# Mutating a nanobody against a Puniceispirillum DUF4258 domain-containing protein

Target, the DUF4258 domain-containing protein: MTKPTALTPARATKMVWKLAANDLTTWIQRVHFKEQLAKRNLIVADVRYLLKFGYVYDDAEKSSQDGFWKYKVEGKTPNSHNRSLVVVIVPDFDTKMIKFITIFWKDEYPMRNPSGMLE

Starting nanobody (each chain numbered sequentially): EVQLVESGGGLVQPGGSLRLSCVGSGRTSSFDNMGWYRQAPGQEPEFLARISRKGSTLYADSVKGRFTISRDLAKSTVYLQMDYLKPEDTAVYYCNADSKLLMEEAWGQGTQVTVSS

Co-folded model of the target and the binder:
């Protein structure tokens, strides 16, 4: 099998929108992601909105799982009070799965990318 | 509290068929999708099939054409019809259900399927 290559930010944005809109898509999260969401007083609706209307601007980073890539989806939500959120995901477009790694306010980490430290 | 219980596993000869059932109990009305995974010893879990509340289906390439997923929403039950079984289908089969709105999921305890002469 040929391993998938990373998507460009523009392509990733479109693919994530399609994936998030598909009713067959399964969301996978761990305790860390739920903790990060709660810590910031964010709710599941913020995550859903961000996937449907957010954008990928940065190049993908390799996931710890071979053949998969991390993407930062960014944007504002109705509950974000005009602050930009970043959610880090590892999508599987073939099996229609989204693994949620972490979420943070864009202004928390101006120079360093938390996704590169977490997995 | 949601519980999922699989049944229908067992020993079958190559070329045979089995039908797995997974019954959910408790707060099952919140689940969007139900599906099946399997895991052989020493391997990562493998996605097999998923069915939405609307009846849309997704199959892994490895089982497409041999396995059929269906569900009964009123009974909170999902089924996996497995035909033309091969020795490589031997694994523990797990039922799964999830809710995107609540970011919740449930898993069954698994049922053993063994395909051998």
């Amino acid at each position: 099998m040929t391993k998938p290559t990373a998507l460009t930010p523009a392509r990733a944005t479109k693919m994530v929108w399609k994936l998030a809109a598909n009713d067959l898509t399964t969301w996978i999260q761990r305790v860390h992601f739920k903790e990060q969401l709660a810590k910031r007083n964010l709710i599941v609706a913020d995550v859903r909105y961000l996937l449907k209307f957010g954008y990928v601007y940065d190049d993908a980073e390799k996931s710890s799982q071979d053949g998969f890539w991390k993407y930062k989806v960014e944007g504002k939500t109705p509950n974000s009070h005009n602050r930009s959120l970043v959610v880090v995901i590892v999508p599987d477009f073939d099996t229609k799965m989204i693994k949620f790694i972490t979420i943070f306010w864009k202004d928390e980490y101006p120079m360093r990318n938390p996704s590169g430290m977490l997995e | 509290e949601v519980q999922l219980v699989e049944s229908g596993g067992g020993l079958v000869q190559p070329g045979g068929s089995l039908r797995l059932s997974c019954v959910g109990s408790g707060r099952t009305s919140s689940f969007d999708n139900m599906g099946w995974y399997r895991q052989a010893p020493g391997q990562e879990p493998e996605f097999l099939a998923r069915i939405s509340r609307k009846g849309s289906t997704l199959y892994a390439d490895s089982v497409k054409g041999r396995f059929t997923i269906s569900r009964d929403l009123a009974k909170s039950t999902v089924y996996l019809q497995m035909d033309y079984l091969k020795p490589e289908d031997t694994a523990v089969y797990y039922c799964n259900a999830d809710s995107k709105l609540l970011m919740e999921e449930a898993w069954g305890q698994g049922t053993q399927v063994t395909v051998s002469s």

All structures and outcomes here were computed, with no assay behind them.

## Trial 1

The predicted effect of Ser52Leu+Lys100Phe+Leu101Ile on binding was strongly negative. In CDR2, Ser52 had hydrogen-bonded to target Asp23. In CDR3, Lys100 had bonded to the backbone of target Asp23 and Thr25 and packed against Trp27, while Leu101 only grazed the target. No reliable pose emerged, possibly because leucine and phenylalanine side chains cannot donate those bonds. The starting design remained the running best.

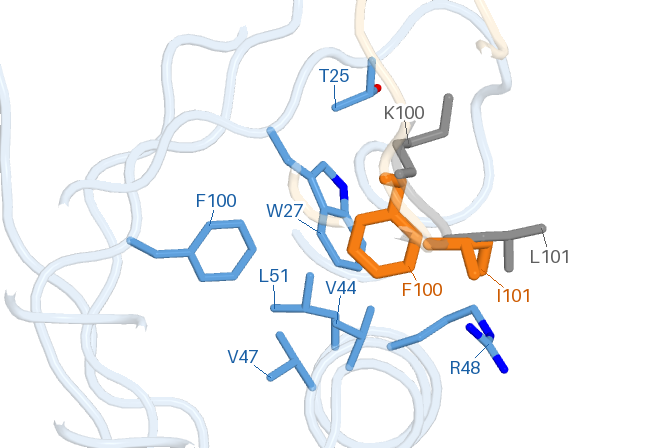
Lys100Phe+Leu101Ile overlaid on the earlier pose near target Thr25, Trp27 and Val44, with old side chains gray, new ones orange and target residues blue. Each close-up shows one of several predicted models, with close polar atoms joined by dashes; some don't hold up in repeat predictions, and the text doesn't count them.

## Trial 2

Once Arg50Trp+Lys100Trp+Leu101Glu was introduced, the nanobody became a much weaker predicted binder, and the variant was dropped. Arg50, in CDR2, had hydrogen-bonded to target Thr26 and the backbone of Leu24, Thr95 and Lys96. The variant could not be placed confidently; rigid tryptophans probably could not reproduce the bonds of two flexible, positively charged side chains.

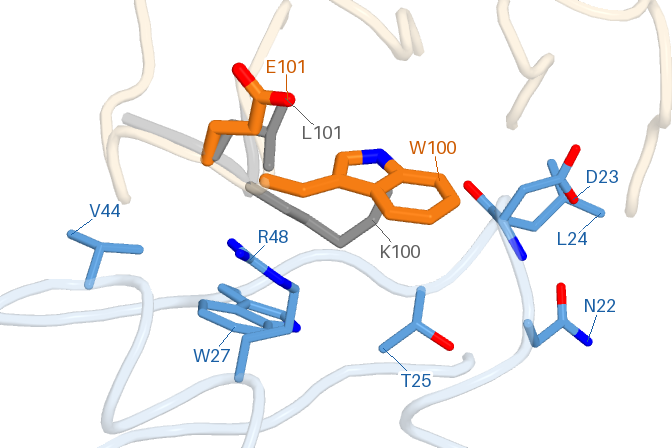
Lys100Trp+Leu101Glu overlaid on the earlier pose near target Asp23, Trp27 and Arg48.

## Trial 3

The model said Ser56Thr+Thr57Ser+Asp98Lys greatly weakened the interface, so the running best stood. In CDR2, Ser56 had packed against target Leu24 and Thr57 had brushed it. Asp98, in CDR3, had hydrogen-bonded to Thr26 on a target strand. Replacing that short acceptor with a long, positive donor may explain the uncertain pose, though it was not tested alone.

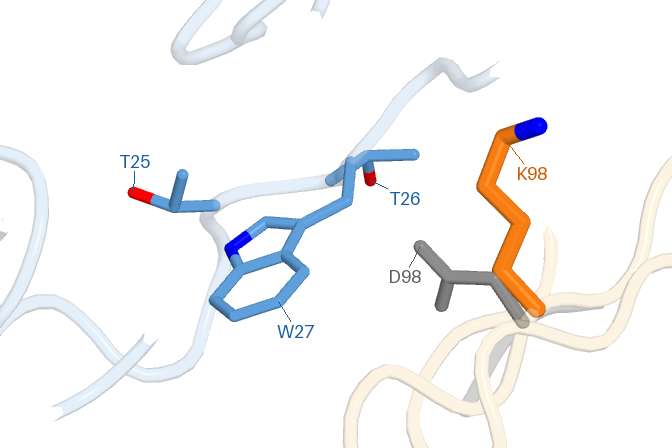
Asp98Lys beside target Thr25, Thr26 and Trp27.

## Trial 4

The computed effect of Ser30Ile+Lys54Ser was about neutral. Position 30, in CDR1, made no lasting target contact with either residue. In CDR2, Lys54 had only skimmed target Asp23, whereas serine hydrogen-bonded to it. The added bond brought no clear benefit, and the pair was not adopted.

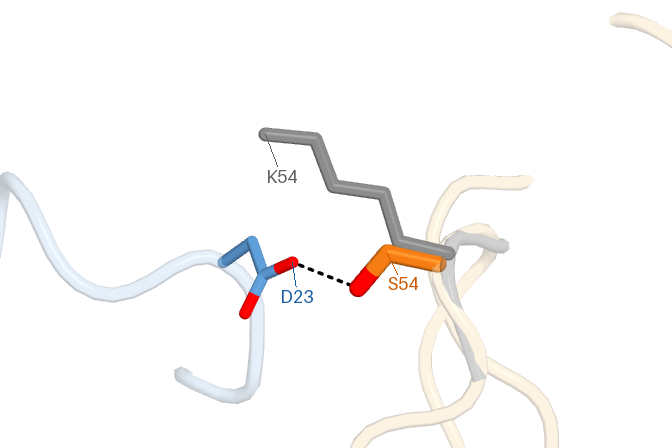
Lys54Ser beside target Asp23.

## Trial 5

With Arg50Ile+Thr57Ile+Asp98Glu, the nanobody was expected to bind far more weakly, and the running best was unchanged. No dependable pose was found. Isoleucine could not supply Arg50's hydrogen bonds, and glutamate's extra length may have spoiled Asp98's fit to target Thr26. Position 57 had little contact to lose.

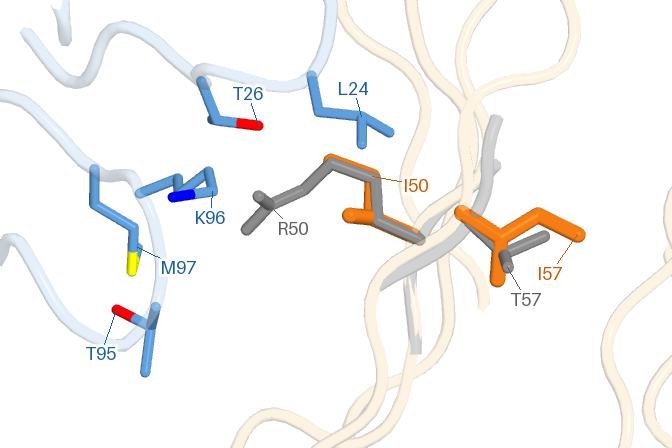
Arg50Ile+Thr57Ile overlaid on the earlier pose near target Leu24, Thr26 and Lys96.

## Trial 6

The model indicated that Lys100Tyr+Leu102Arg+Glu104Lys severely weakened the interface, and these CDR3 mutations were discarded. Leu102 and Glu104 had only lightly touched target Val44 and Gln29, respectively. The pose was unresolved, as with the earlier aromatics at position 100, suggesting that a ring replaces lysine's backbone bonds poorly. New positive charge near target Lys34 and Arg48 may also have mattered.

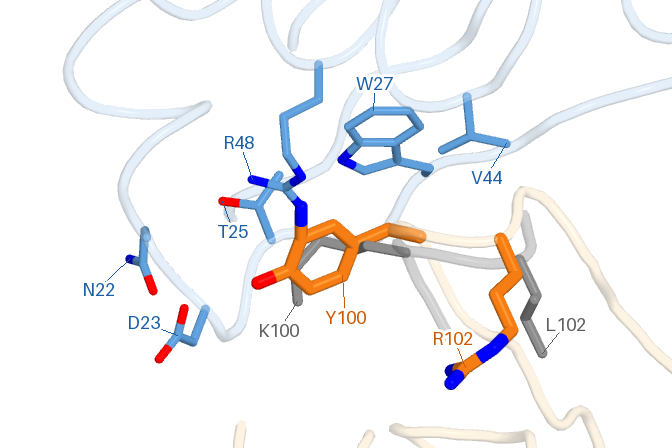
Lys100Tyr+Leu102Arg near target Asp23, Trp27, Val44 and Arg48.

## Trial 7

The modelled effect of Ser52Leu+Thr57Glu was strongly negative, leaving the running best in place. Ser52 had bonded to target Asp23 and packed against Leu24, which Thr57 scarcely reached. The variant had no trustworthy pose. Leucine may have crowded this target loop, or the new glutamate may have been repelled by Asp23.

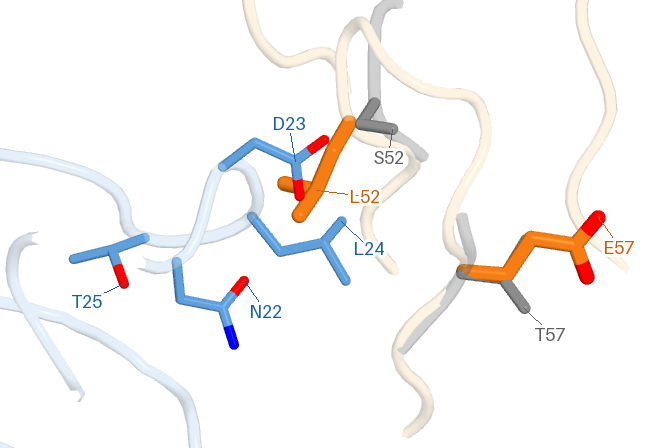
Ser52Leu+Thr57Glu overlaid on the earlier pose near target Asp23 and Leu24.

## Trial 8

Once Ser56Ile+Leu58Ile+Glu104Asp was introduced, predicted binding became far weaker, and the variant was set aside. Ser56 had rested against target Leu24, and Leu58, also in CDR2, against Thr95 and Lys96; Glu104 was peripheral. Isoleucine branches close to the backbone and may have fitted these sites badly, but without a credible pose the cause stayed unclear.

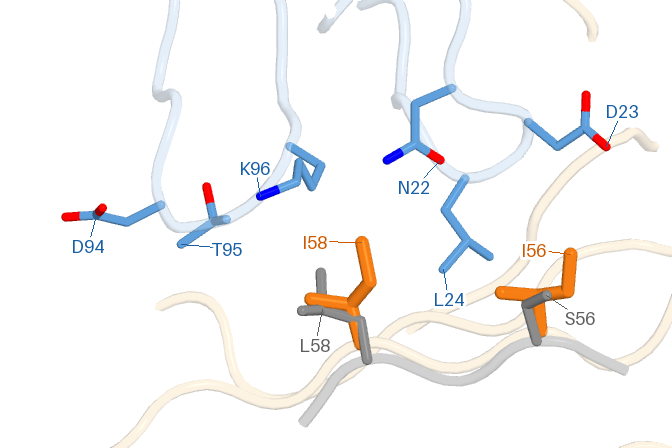
Leu58Ile+Ser56Ile near target Leu24, Thr95 and Lys96.

## Trial 9

The model said Arg50Lys+Ile51Leu+Leu101Ile left the interface about as strong as before, and the running best stayed. Lys50 kept arginine's hydrogen-bond partners, losing only its packing against target Thr26, which suggested that a long, positive donor was what this site needed. Positions 51 and 101 remained marginal. Binder Ser52 and Lys54 gained packing against target Asp23, while Asn33 in CDR1 lost its bond to that residue's backbone.

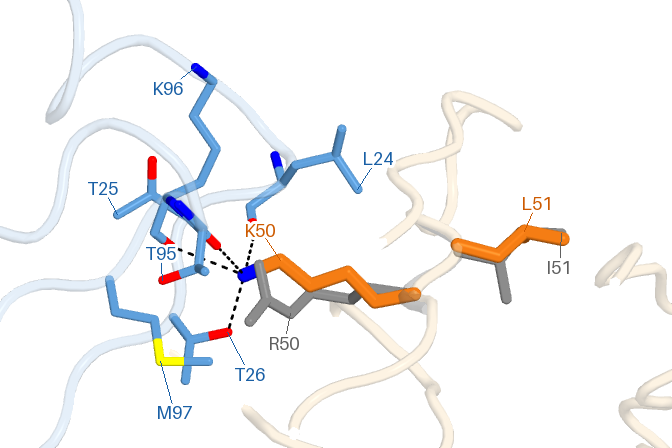
Arg50Lys+Ile51Leu near target Leu24, Thr26, Thr95 and Lys96.

## Trial 10

The predicted effect of Arg50Glu+Asp98Asn+Met103Leu was heavily negative, and none was kept. Met103, in CDR3, had nestled among target Trp27, Gln29, Phe33, Val44 and Phe100, a largely hydrophobic patch that may suit a flexible, unbranched chain. Glutamate at position 50 could not donate bonds to the target backbone, and Asn98 removed a charge beside target Thr26. Any of these could account for the unreliable pose.

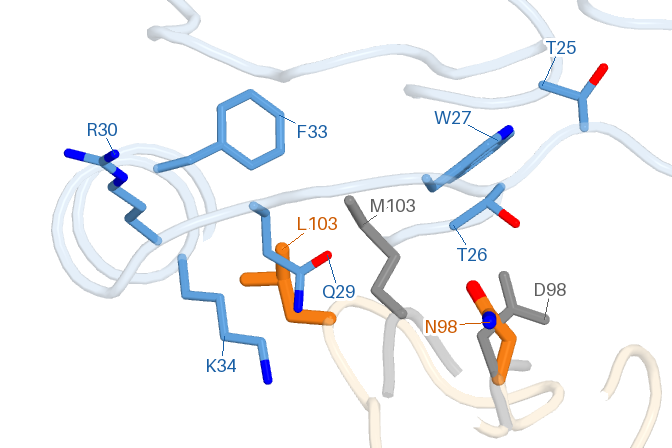
Met103Leu+Asp98Asn overlaid on the earlier pose near target Thr26, Trp27 and Phe33.

## Trial 11

With Arg50Trp+Met103Arg, the nanobody became a far weaker binder in the prediction, and the running best held. No convincing pose remained. Tryptophan again displaced Arg50's hydrogen-bonding group, while arginine brought a charge to Met103's hydrophobic patch, where burying it would probably be costly.

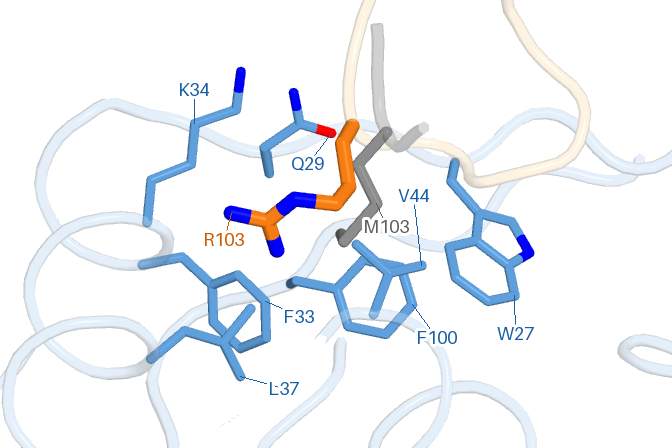
Met103Arg overlaid on the earlier pose near target Trp27, Phe33, Val44 and Phe100.

## Trial 12

The model indicated that Arg50Tyr+Asp98Ser+Leu102Phe sharply weakened the interface, so the variant was dropped. Its placement was uncertain. Tyrosine's single hydroxyl seemed unlikely to bridge the target loops as Arg50 had, and serine might have fallen short of target Thr26. Phe102 added bulk where leucine had just brushed target Val44.

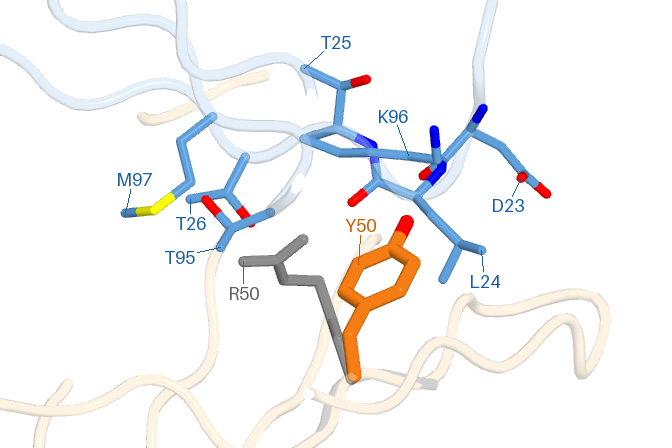
Arg50Tyr overlaid on the earlier pose near target Leu24, Thr26, Thr95 and Lys96.

## Trial 13

The computed effect of Phe31Ile+Ser56Lys was positive, and this variant became the running best. Position 31, in CDR1, had no stable target contact before or after, and Lys56 packed against target Leu24 as serine had. The contact changes appeared in CDR3. Lys100 gained packing against target Asp23 and Met103 against Val47, and Leu102's backbone bonded to Gln29, while Met103's backbone bond to Lys34 disappeared. The benefit may therefore have been indirect.

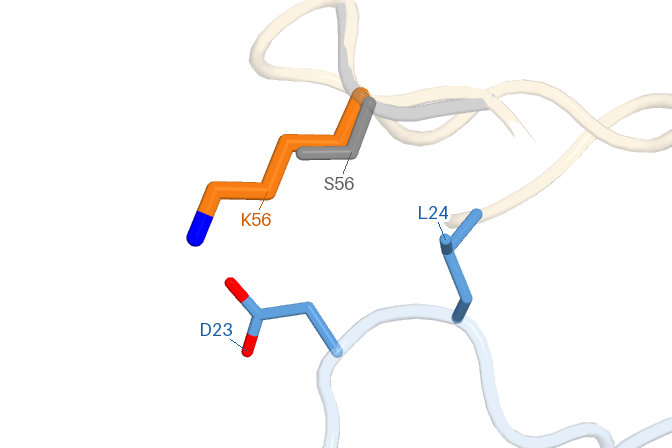
Ser56Lys beside target Asp23 and Leu24.

## Trial 14

Once Lys54Leu+Leu58Phe was introduced, the nanobody became a weaker predicted binder than the running best, which was retained. Leu54, like lysine, hardly reached target Asp23. Phe58 kept the packing against target Thr95 and Lys96 and added Leu24. Binder Asn33 gained a bond to the backbone of target Thr25, but the CDR3 contact changes of trial 13 were reversed. The larger ring may have shifted the binder at CDR3's expense.

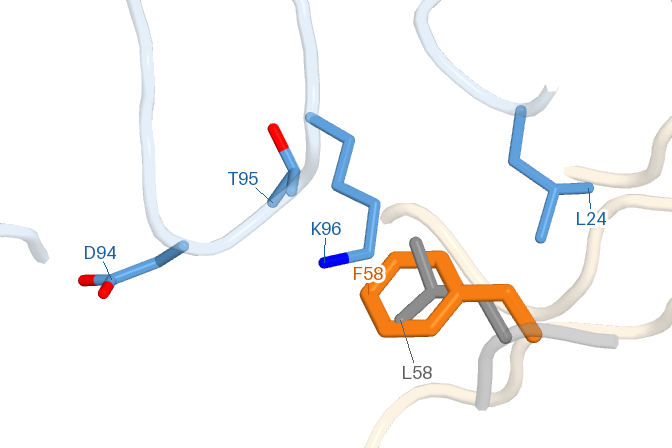
Leu58Phe near target Leu24, Thr95 and Lys96.

## Trial 15

The model said Arg50Gln+Ile51Arg+Asp98Asn greatly weakened the interface, and the running best was unchanged. No pose could be assigned with confidence. Glutamine can donate hydrogen bonds but is shorter than arginine and uncharged, so it may not have spanned target Leu24, Thr95 and Lys96. Arginine next door, where Ile51 had only grazed Leu24, did not compensate, and Asn98 again altered target Thr26's partner.

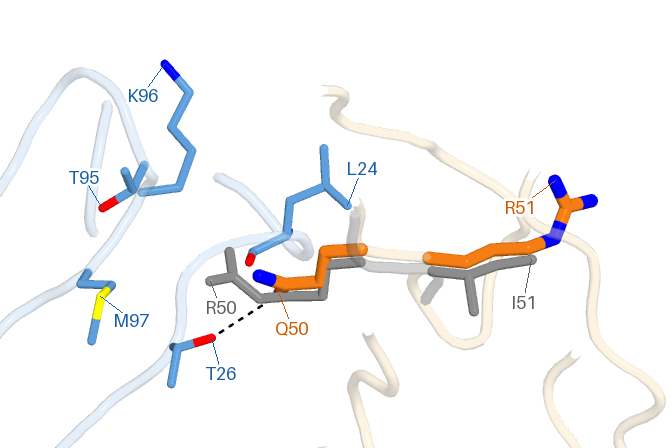
Arg50Gln+Ile51Arg near target Leu24, Thr26, Thr95 and Lys96.

## Trial 16

The predicted effect of Ser30Ile+Lys54Ser+Lys56Ser was positive, and the variant became the running best. Ile30 stayed clear of the target, Ser54 hydrogen-bonded to target Asp23, and the restored Ser56 still packed against Leu24. This design differed from the roughly neutral variant of trial 4 only by Phe31Ile, pointing to that mutation as important in this background. With no steady target contact, Ile31 might have acted through the shape of CDR1.

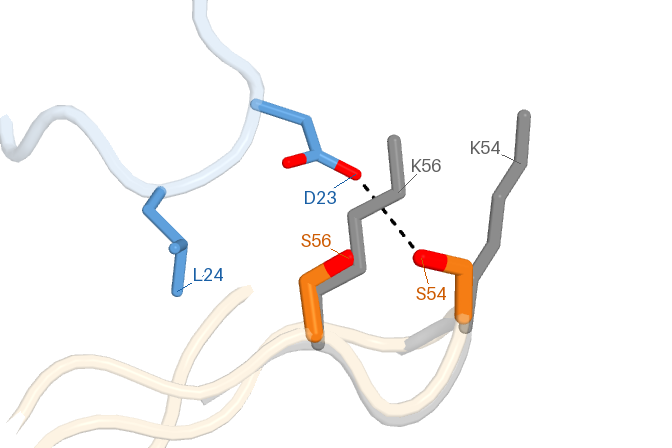
Lys56Ser+Lys54Ser beside target Asp23 and Leu24.

## The resulting design

The best design overall carried Ser30Ile+Phe31Ile+Lys54Ser. It was predicted to bind far better than the starting nanobody, with moderate confidence in its interface.

Its sequence: EVQLVESGGGLVQPGGSLRLSCVGSGRTSIIDNMGWYRQAPGQEPEFLARISRSGSTLYADSVKGRFTISRDLAKSTVYLQMDYLKPEDTAVYYCNADSKLLMEEAWGQGTQVTVSS

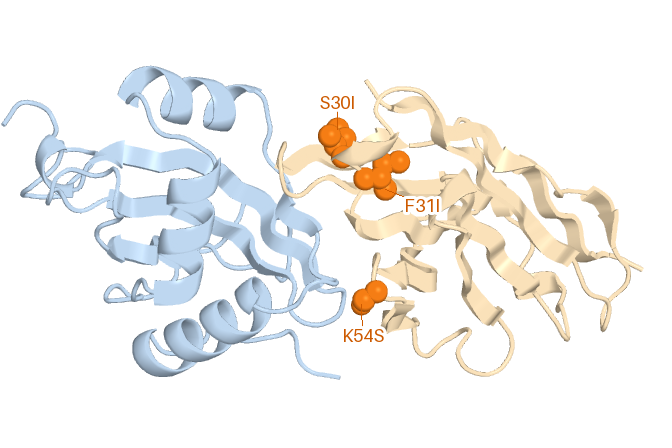
The whole final complex, with the target pale blue, the binder pale orange and side chains that differ from the start as orange spheres.

## What this target wants from a binder

The predictions favored hydrogen-bond donors aimed at the target's backbone. Binder position 50 called for arginine or lysine to link target Leu24, Thr26, Thr95 and Lys96. Asn33 and Lys100 bonded along the Asp23–Thr25 loop, and Asp98 paired with Thr26. Small serines suited positions 52, 54 and 56 around target Asp23 and Leu24, although 56 also accepted lysine.

Hydrophobic packing came from framework Phe47 and CDR2 Leu58 at target Thr95, and from Met103 among target Trp27, Phe33, Val44 and Phe100. In the best design, binder Glu104 also formed a salt bridge with target Lys34, and Glu105 packed against Ile28. Away from the contacts, isoleucine was favored over phenylalanine at binder position 31.

The predictions disfavored variants with anything tried but arginine or lysine at 50, aromatics at 100, leucine at 52, branched residues at 56, or replacements for Leu58, Asp98 or Met103. All of these came alongside other mutations, so their individual costs remain inferred.